# Varying a minibinder against potassium voltage-gated channel subfamily H member 3

The target was potassium voltage-gated channel subfamily H member 3 from Arachnida, possibly a single domain of it.

Target sequence: MDAAIFIRVVPRHDSNFVLGNAQVPHLYPIVYCSDGFCDLTGFPRAQIMQKGSACTFLYGPETKEEHKQEIERALEKKMEHKLEVLLYKKGATAPFWCLLDIVPIKNEKHENVLFLVSTKDITKSKTDEMEMDDDGEDNGS

Starting binder sequence: MSSSEEFRRALRELIEIFENGDSPEAFSKAEGKLRRILKSFEEGGSPRYYQRLLRHLLDAAQAFEEGDDPRVKREMLQILRVILEAFQ

This is the structural model for those sequences.
């Protein structure tokens, strides 16, 4: 196998996450933000680093209240949780579908020390899924 | 050694590699080490949240495939130190 003498090209950021300090209650302030997360959301790192792990700055008019409550509950109860939620990039008037994944990280004393909150834009997958339902002819086929 | 202790050791090893290198070869070495650590954790049945975090670290390292920007080294060290500090 060879290797080529090529540099491995990664066309896009595949790692879009923040780390939050799980031991500061309620806010769980973001202590690290990946470049991919900044690129995905369109927010500057300096603004993101002032926010909490729930990423409420990404909420907007079409973000369902039940999903906001799921996120809050997962952080409060220190539970791993994954959900598909409509969120908004900075300045956007239309939402995107985000696969949001909340993972508590624990130390040897079983204390939750960090939240790993990962994001993935799944709008294309959701759009393809909707078009597949309509694609043949009509849903009445 | 507990999975948490093994995880902290892995983070310290990665920090040392990044601190001692400022060339593309050093970043390639760090990426290779990170990949081997992740594989070892996956095969050893470590907690999934460590595997998930290590996967994110590997993906982030791969996004810096050219190691000629000094900010790349600083960024990787920052994230590793933030994580390690949380595990005091």
């Amino acid at each position: 196998m060879d290797a080529a003498i090529f540099i491995r090209v990664v066309p896009r950021h595949d790692s879009n996450f923040v780390l939050g300090n799980a031991q500061v209650p309620h806010l769980y302030p973001i202590v690290y933000c990946s470049d991919g997360f900044c690129d995905l959301t369109g927010f500057p790192r300096a603004q993101i680093m002032q926010k909490g792990s729930a990423c409420t700055f990404l909420y907007g008019p079409e973000t369902k209240e039940e999903h906001k409550q799921e996120i809050e509950r997962a952080l409060e109860k220190k539970m791993e949780h994954k959900l598909e939620v409509l969120l908004y990039k900075k300045g956007a008037t239309a939402p995107f579908w985000c696969l949001l994944d909340i993972v508590p990280i624990k130390n040897e004393k079983h204390e939750n020390v960090l939240f790993l909150v990962s994001t993935k834009d799944i709008t294309k997958s959701k759009t393809d899924e909707m078009e597949m339902d309509d694609d043949g002819e009509d849903n009445g086929s | 050694m507990s999975s948490s202790e093994e995880f902290r050791r892995a983070l310290r090893e990665l920090i040392e590699i990044f601190e001692n290198g400022d060339s593309p070869e050093a970043f390639s070495k760090a990426e290779g080490k990170l990949r081997r650590i992740l594989k070892s954790f996956e095969e050893g049945g470590s907690p999934r949240y460590y595997q998930r975090l290590l996967r994110h670290l590997l993906d982030a390292a791969q996004a810096f495939e050219e190691g000629d920007d000094p900010r790349v080294k600083r960024e990787m060290l920052q994230i590793l130190r933030v994580i390690l500090e949380a595990f005091q």

All structures and binding outcomes described here were predicted by computation, and none was measured.

## 1. E5N and R8Y

The binder bearing E5N and R8Y was predicted to engage the target less tightly than the parent sequence, meaning the best design so far. In the binder's first helix, Arg8 had formed a salt bridge with target Glu108. Uncharged Tyr8 found no steady partner, and Asn5 only grazed Glu108. Binder Ser2 gained a hydrogen bond there, but His56, Ile83 and Phe87 each lost a contact, so the cost could not be assigned to the salt bridge alone.

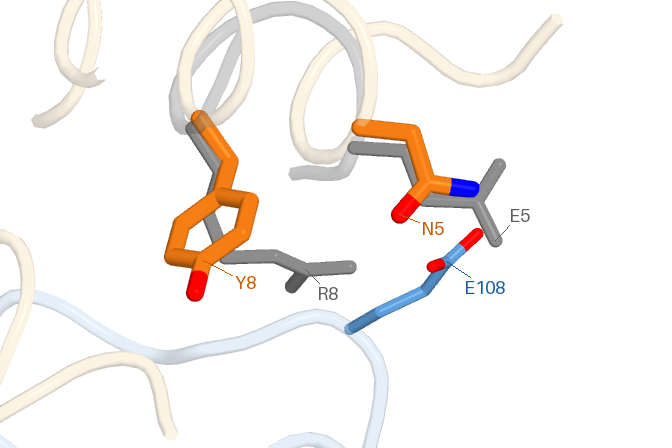
R8Y and E5N near target Glu108, with old side chains in gray, new ones in orange and target residues in blue. Here and below, any dashes link polar atoms that lie close in one sampled model; the text goes by what most predictions agree on, which may be fewer bonds.

## 2. E5D and F64W

When E5D and F64W were introduced, predicted binding weakened, and the complex could not be modelled with confidence. Neither Glu5 nor Phe64, in the binder's third helix, had held a steady target contact. The bulkier tryptophan may have disturbed the binder's own packing, but the interface offered no explanation.

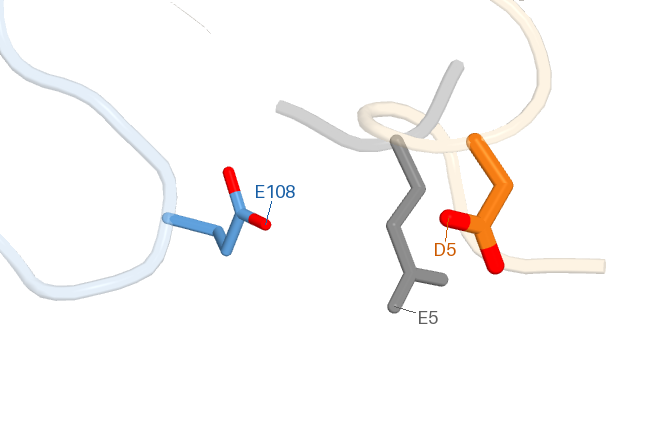
E5D beside target Glu108.

## 3. E65N and E66A

For the E65N and E66A variant, modelled binding deteriorated. These positions, at the end of the binder's third helix and in the following loop, had no steady target contact before or after. Nevertheless, the binder shifted, and its Ser4 lost a hydrogen bond to target Glu108. Removing the two negative charges apparently acted indirectly.

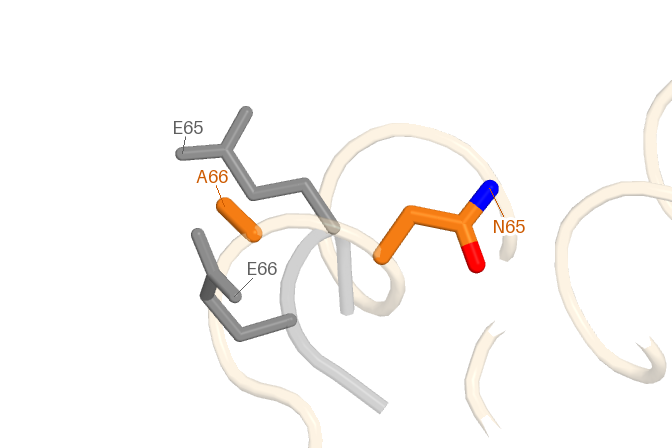
E65N and E66A, with the old binder laid onto the new pose and no target residue close enough to draw.

## 4. Y50L and E65Y

With Y50L and E65Y, the binder was predicted to engage the target far less tightly, and no reliable pose emerged. Tyr50, in the binder's third helix, had hydrogen-bonded to the backbone of target Lys106, whereas Glu65 had no steady partner. Leucine lacks both the ring and the hydroxyl of tyrosine, making Y50L the likelier cause, though it was not tested alone.

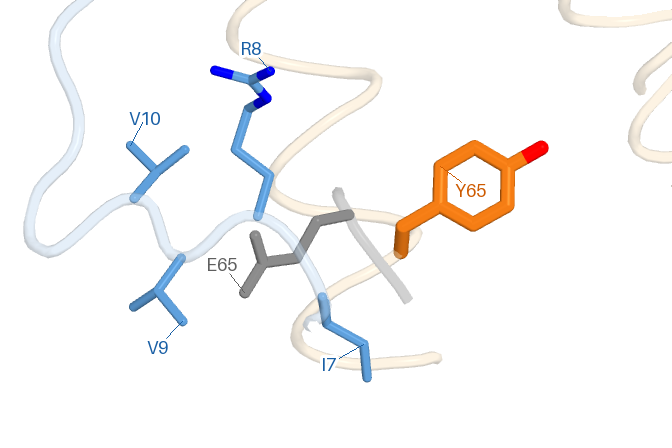
E65Y near target Ile7, Arg8, Val9 and Val10, with the variant laid onto the earlier design's pose.

## 5. Y49S and A63T

Introducing Y49S and A63T into the third helix improved predicted binding. Binder Tyr49 had rested against target Ile105 and Lys106, and the smaller serine kept only Ile105. Position 63 traded a glancing contact with target His13 for one with Arg12, while binder Arg52 gained packing against target Val103. The helix may have settled more favorably, though neither replacement could be credited alone. Both entered the parent sequence.

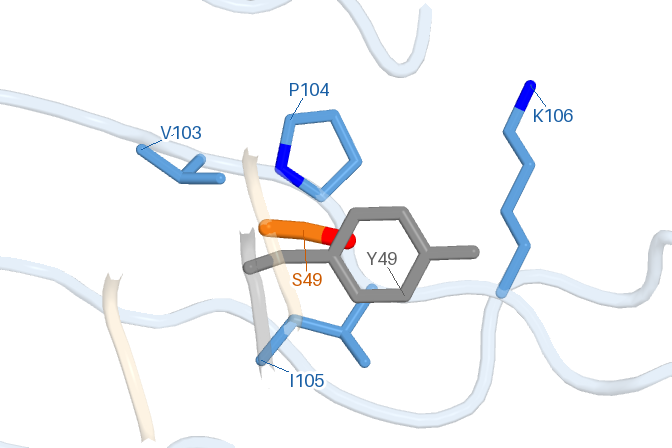
Y49S beside target Val103, Pro104, Ile105 and Lys106.

## 6. S4A and Q88E

For the S4A and Q88E variant, computed binding improved. Binder Ser4 had hydrogen-bonded to target Glu108; alanine gave up that bond but lay against both Asn107 and Glu108. Position 88, the binder's last residue, made no steady contact in either form. Alanine suits helices and may have fitted this target loop well, although the added terminal charge could also have contributed. Both replacements were carried forward.

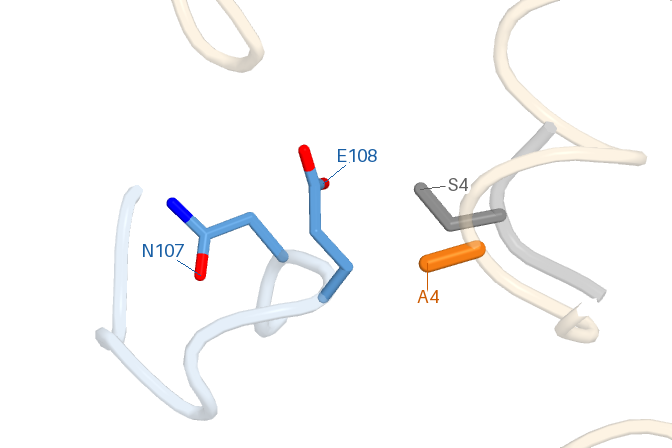
S4A against target Asn107 and Glu108.

## 7. F18M and R52K

The binder bearing F18M and R52K was expected to engage the target about as tightly as the parent sequence. Lys52 reproduced arginine's salt bridges with target Glu80 and Asp101, its packing on Val103 and its proximity to the like-charged Lys82. Either positive side chain seemed to serve this acidic pair. Binder position 18 stayed off the interface, and His56 lost its hydrogen bond to target Ser15 without evident cost. Neither replacement was kept.

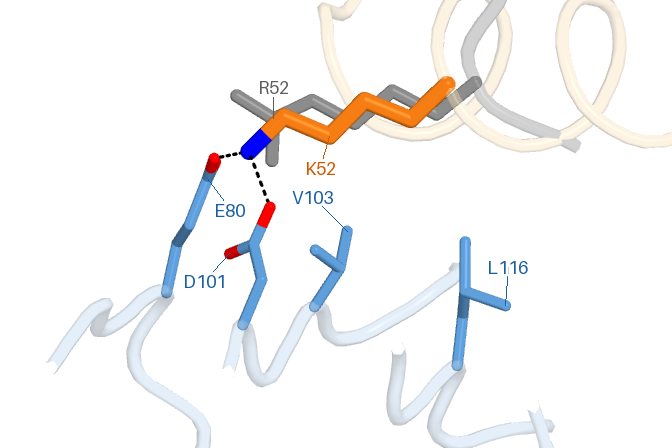
R52K among target Glu80, Asp101, Val103 and Leu116.

## 8. D59N and E65Q

When D59N and E65Q each removed a negative charge from the third helix, predicted binding weakened. Binder position 59 only brushed target Asp14 and Ser15 in either form, and position 65 remained without a partner. One turn from position 59, however, His56 lost its hydrogen bond to target Ser118. Asp59 may have helped to orient that histidine.

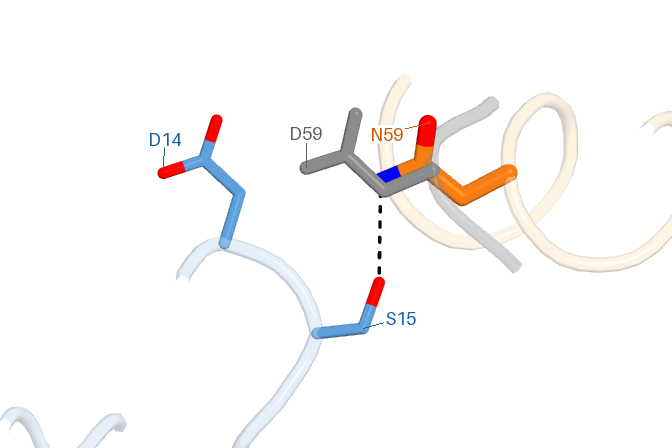
D59N near target Asp14 and Ser15.

## 9. R52K and E65Q

For the R52K and E65Q variant, modelled binding persisted essentially unchanged, and the parent sequence stood. Binder Lys52 again bridged to target Glu80 and Asp101, this time without packing on Val103. Gln65 made no steady contact. Its tolerance here pointed toward D59N as the costlier replacement in the previous variant.

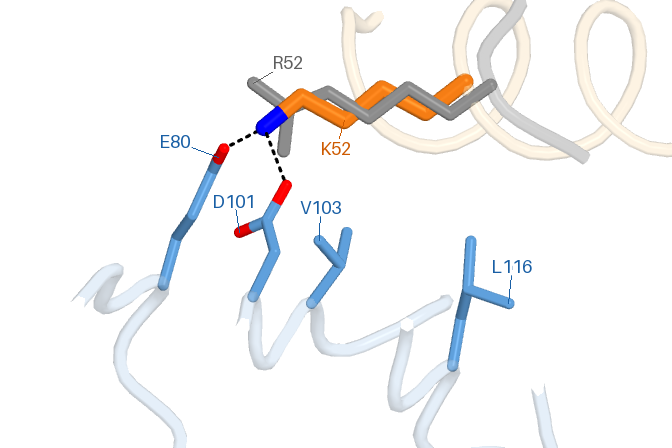
R52K with target Glu80, Asp101, Val103 and Leu116.

## 10. E65R and F87L

The binder carrying E65R and F87L was predicted to hold the target about as tightly as the parent sequence, and was not adopted. Phe87, in the binder's fourth helix, had packed against target Ile105, Lys106, Asn107 and Val113. Leucine reached only Asn107, binder Val82 and Ile83 also lost packing, and Arg65 found no partner. The contacts did not explain why these losses cost so little, though leucine preserved the position's nonpolar character.

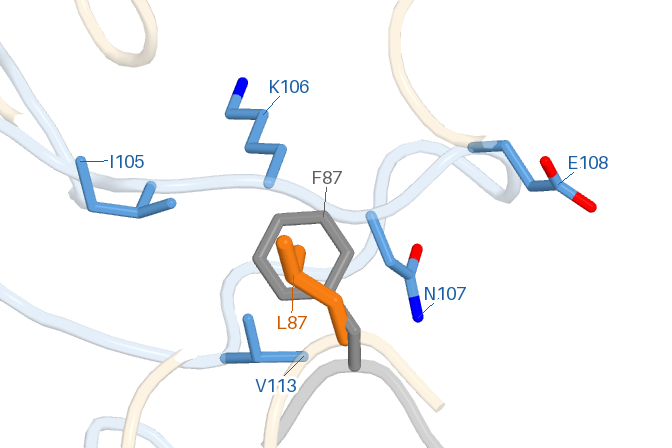
F87L beside target Ile105, Lys106, Asn107, Glu108 and Val113.

## 11. R8E and F87Y

When R8E and F87Y were introduced, predicted binding weakened greatly. Binder Glu8 could not form the salt bridge with target Glu108, and Tyr87 retained only Asn107. Leucine had lost the same packing harmlessly, and binder Glu5 approached the like-charged Glu108 in both variants. Plausible causes were therefore the extra negative charge facing an acidic loop, a hydroxyl poorly suited to a largely nonpolar site, or both.

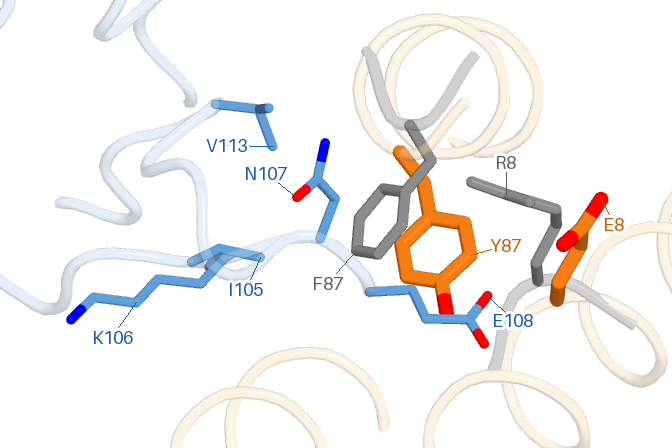
F87Y and R8E near target Ile105, Lys106, Asn107, Glu108 and Val113.

## 12. R8M and V82T

For the R8M and V82T variant, computed binding stayed about the same, leaving the parent sequence in place. Binder Met8 lost the salt bridge with target Glu108. Thr82, similar in shape to valine, still packed on target Val31, and binder Ile79 picked up Phe17. The salt bridge thus appeared dispensable, at least alongside these changes.

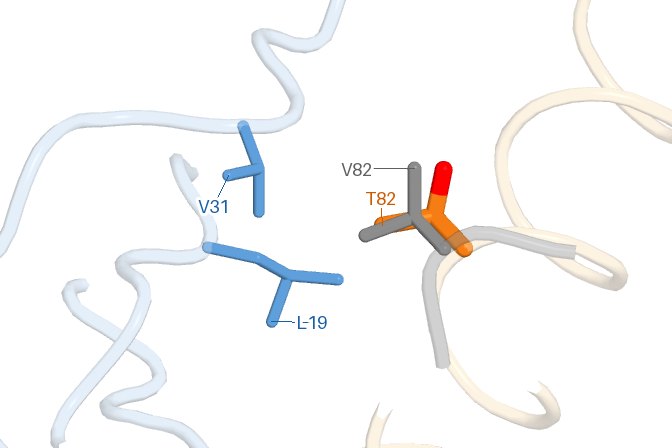
V82T near target Leu19 and Val31.

## 13. D59K and A86L

The binder bearing D59K and A86L was predicted to engage the target far less tightly. Lys59 lay against target Asp14, and Leu86 still contacted target Val113 and Leu114, but the pose shifted. New packing on target Leu19 and Val10 accompanied the loss of hydrogen bonds from binder His56 to Ser118 and binder Glu75 to Tyr32. Leucine may have been too large for alanine's place, although the His56 bond had also vanished when Asp59 was replaced before.

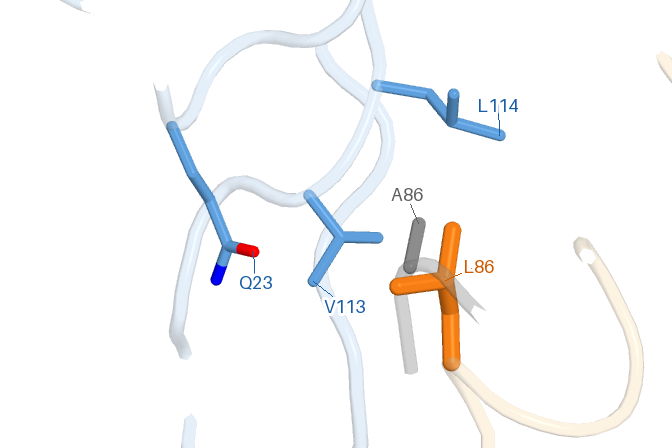
A86L near target Gln23, Val113 and Leu114.

## 14. Y50A and A86D

Introducing Y50A and A86D sharply weakened predicted binding and left the pose uncertain. Binder Tyr50 had by now been both packing on target Ile105 and bonding to the Lys106 backbone, roles that a methyl group could hardly fill. Asp86 put a charge where alanine had met the nonpolar target residues Val113 and Leu114. Either change might have been enough.

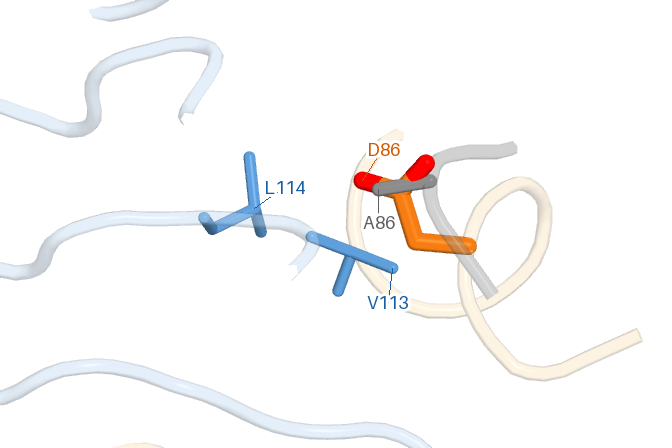
A86D beside target Val113 and Leu114.

## 15. S49Y and I79L

For the S49Y and I79L variant, modelled binding was about unchanged, so neither replacement was retained. Restored Tyr49 regained target Lys106, and Leu79 added target Phe17 to its contact with Tyr32. Meanwhile, binder Tyr50 lost packing on Ile105, and Ile83 on Leu114. Gains and losses may have balanced, and serine at position 49 did not appear essential.

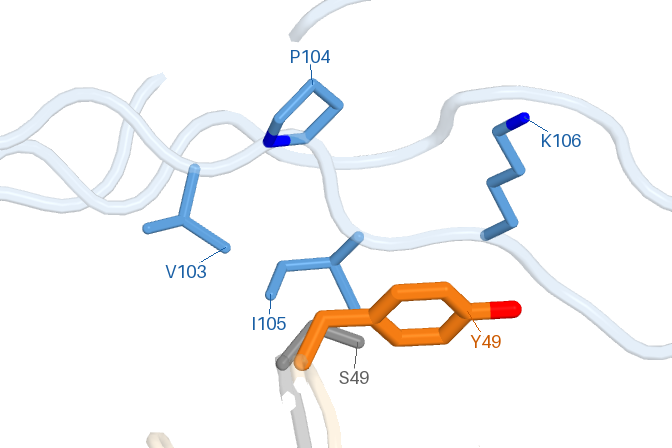
S49Y along target Val103, Pro104, Ile105 and Lys106.

## 16. T63N and I79V

With T63N and I79V, the binder was expected to engage the target as tightly as the parent sequence, which was kept. Thr63 had come to rest on target His13, whereas asparagine only skimmed Pro11 and Arg12. The smaller Val79 still packed on target Tyr32, although binder Glu75 lost its hydrogen bond to that residue. Both positions seemed to tolerate modest changes.

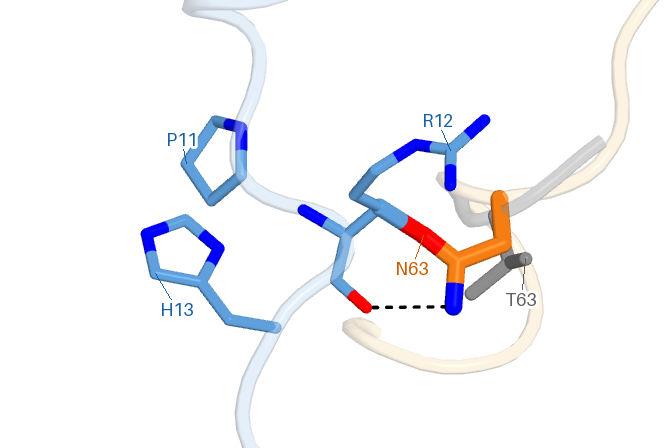
T63N near target Pro11, Arg12 and His13.

## 17. A86V and F87N

When A86V and F87N were introduced, predicted binding fell steeply, and no dependable pose was found. Binder Ala86 and Phe87 had together covered target Ile105, Val113 and Leu114. Branched valine may have crowded this surface, while polar asparagine would have been a poor substitute for a phenyl ring. Their effects could not be separated.

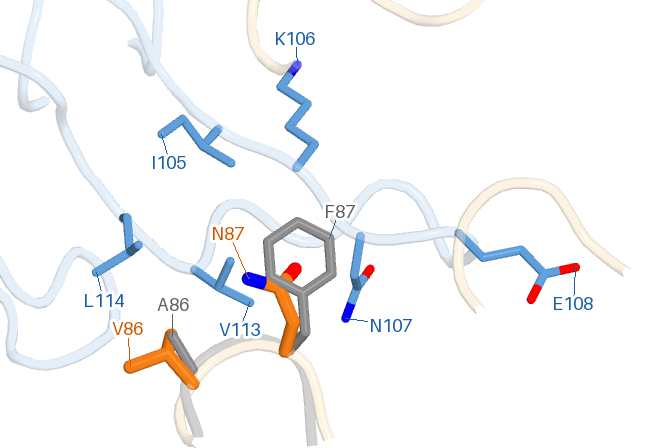
F87N and A86V near target Ile105, Lys106, Asn107, Glu108, Val113 and Leu114.

## 18. Y50I and F87I

For the Y50I and F87I variant, computed binding deteriorated greatly, with no trustworthy placement of the binder. Both aromatic residues that had flanked target Ile105 were gone, along with the group that bonded to the Lys106 backbone. Every variant lacking Tyr50 had fared this badly, which implicated that loss, though isoleucine at position 87 may have added to it.

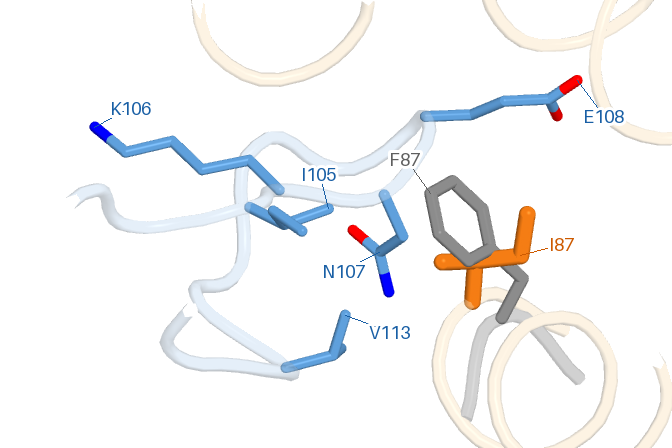
F87I beside target Ile105, Lys106, Asn107, Glu108 and Val113.

## 19. S23Q and R52K

The binder bearing S23Q and R52K was predicted to engage the target more tightly than the parent sequence. Lys52 kept the salt bridges with target Glu80 and Asp101 but not the packing on Val103. Position 23, in the binder's second helix, had no steady contact in either form. Since R52K had twice appeared in neutral variants, S23Q may have helped, perhaps through helix stability, but the contacts did not explain the gain. Both replacements were kept.

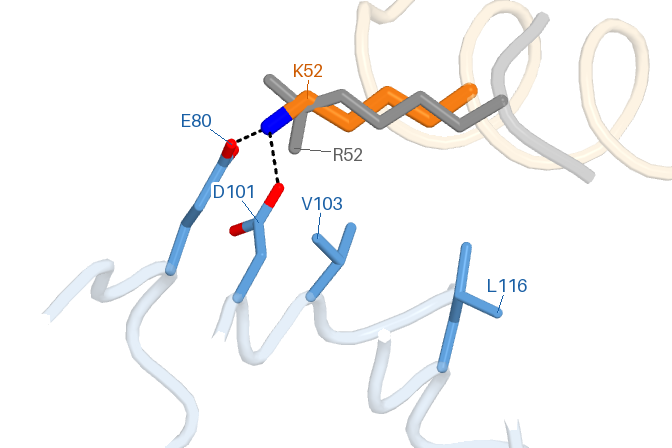
R52K facing target Glu80, Asp101, Val103 and Leu116.

## What this target wants from a binder

The best design combined S4A, S23Q, Y49S, R52K, A63T and Q88E. It had a confidently modelled interface and was predicted to bind far better than the starting binder.

Final binder sequence: MSSAEEFRRALRELIEIFENGDQPEAFSKAEGKLRRILKSFEEGGSPRSYQKLLRHLLDAAQTFEEGDDPRVKREMLQILRVILEAFE

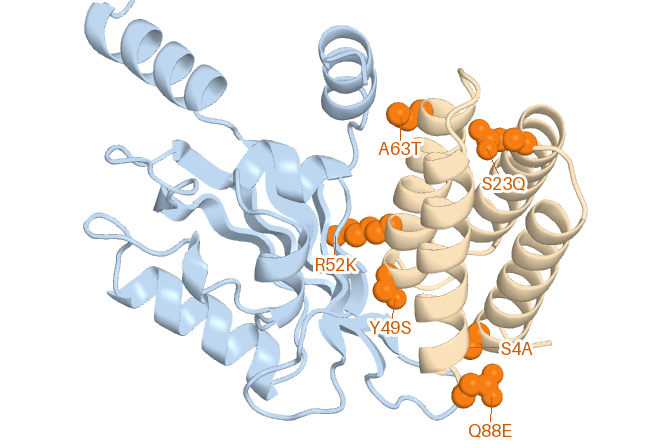
The whole final complex, with the target in pale blue, the binder in pale orange and side chains that differ from the start as orange spheres.

The predictions favored a binder whose third and fourth helices carried the interface. In the third, they favored tyrosine at position 50, meeting target Ile105 and the Lys106 backbone, and lysine or arginine at 52, facing Glu80 and Asp101. Binder Leu53 and His56 covered target Leu116, with the histidine also packing on Phe17 and bonding to Ser15 and Ser118, though neither was varied. Both variants that replaced nearby Asp59 lost the Ser118 bond and fared worse.

In the fourth helix, the predictions favored tiny alanine at 86 against target Val113 and Leu114, and phenylalanine at 87, with leucine tolerated. Isoleucine, leucine or valine served at 79 against target Tyr32, and valine or threonine at 82 against Val31. Binder Ile83, never varied, covered target Leu19 and Leu114. At the edge of the interface, alanine at 4 suited the Glu108 loop, while the Arg8 salt bridge appeared optional.

The predictions argued against removing Tyr50, putting bulk or charge at 86, placing polar groups at 87 or making position 8 acidic. Because replacements always came in pairs, each of these preferences remained an inference.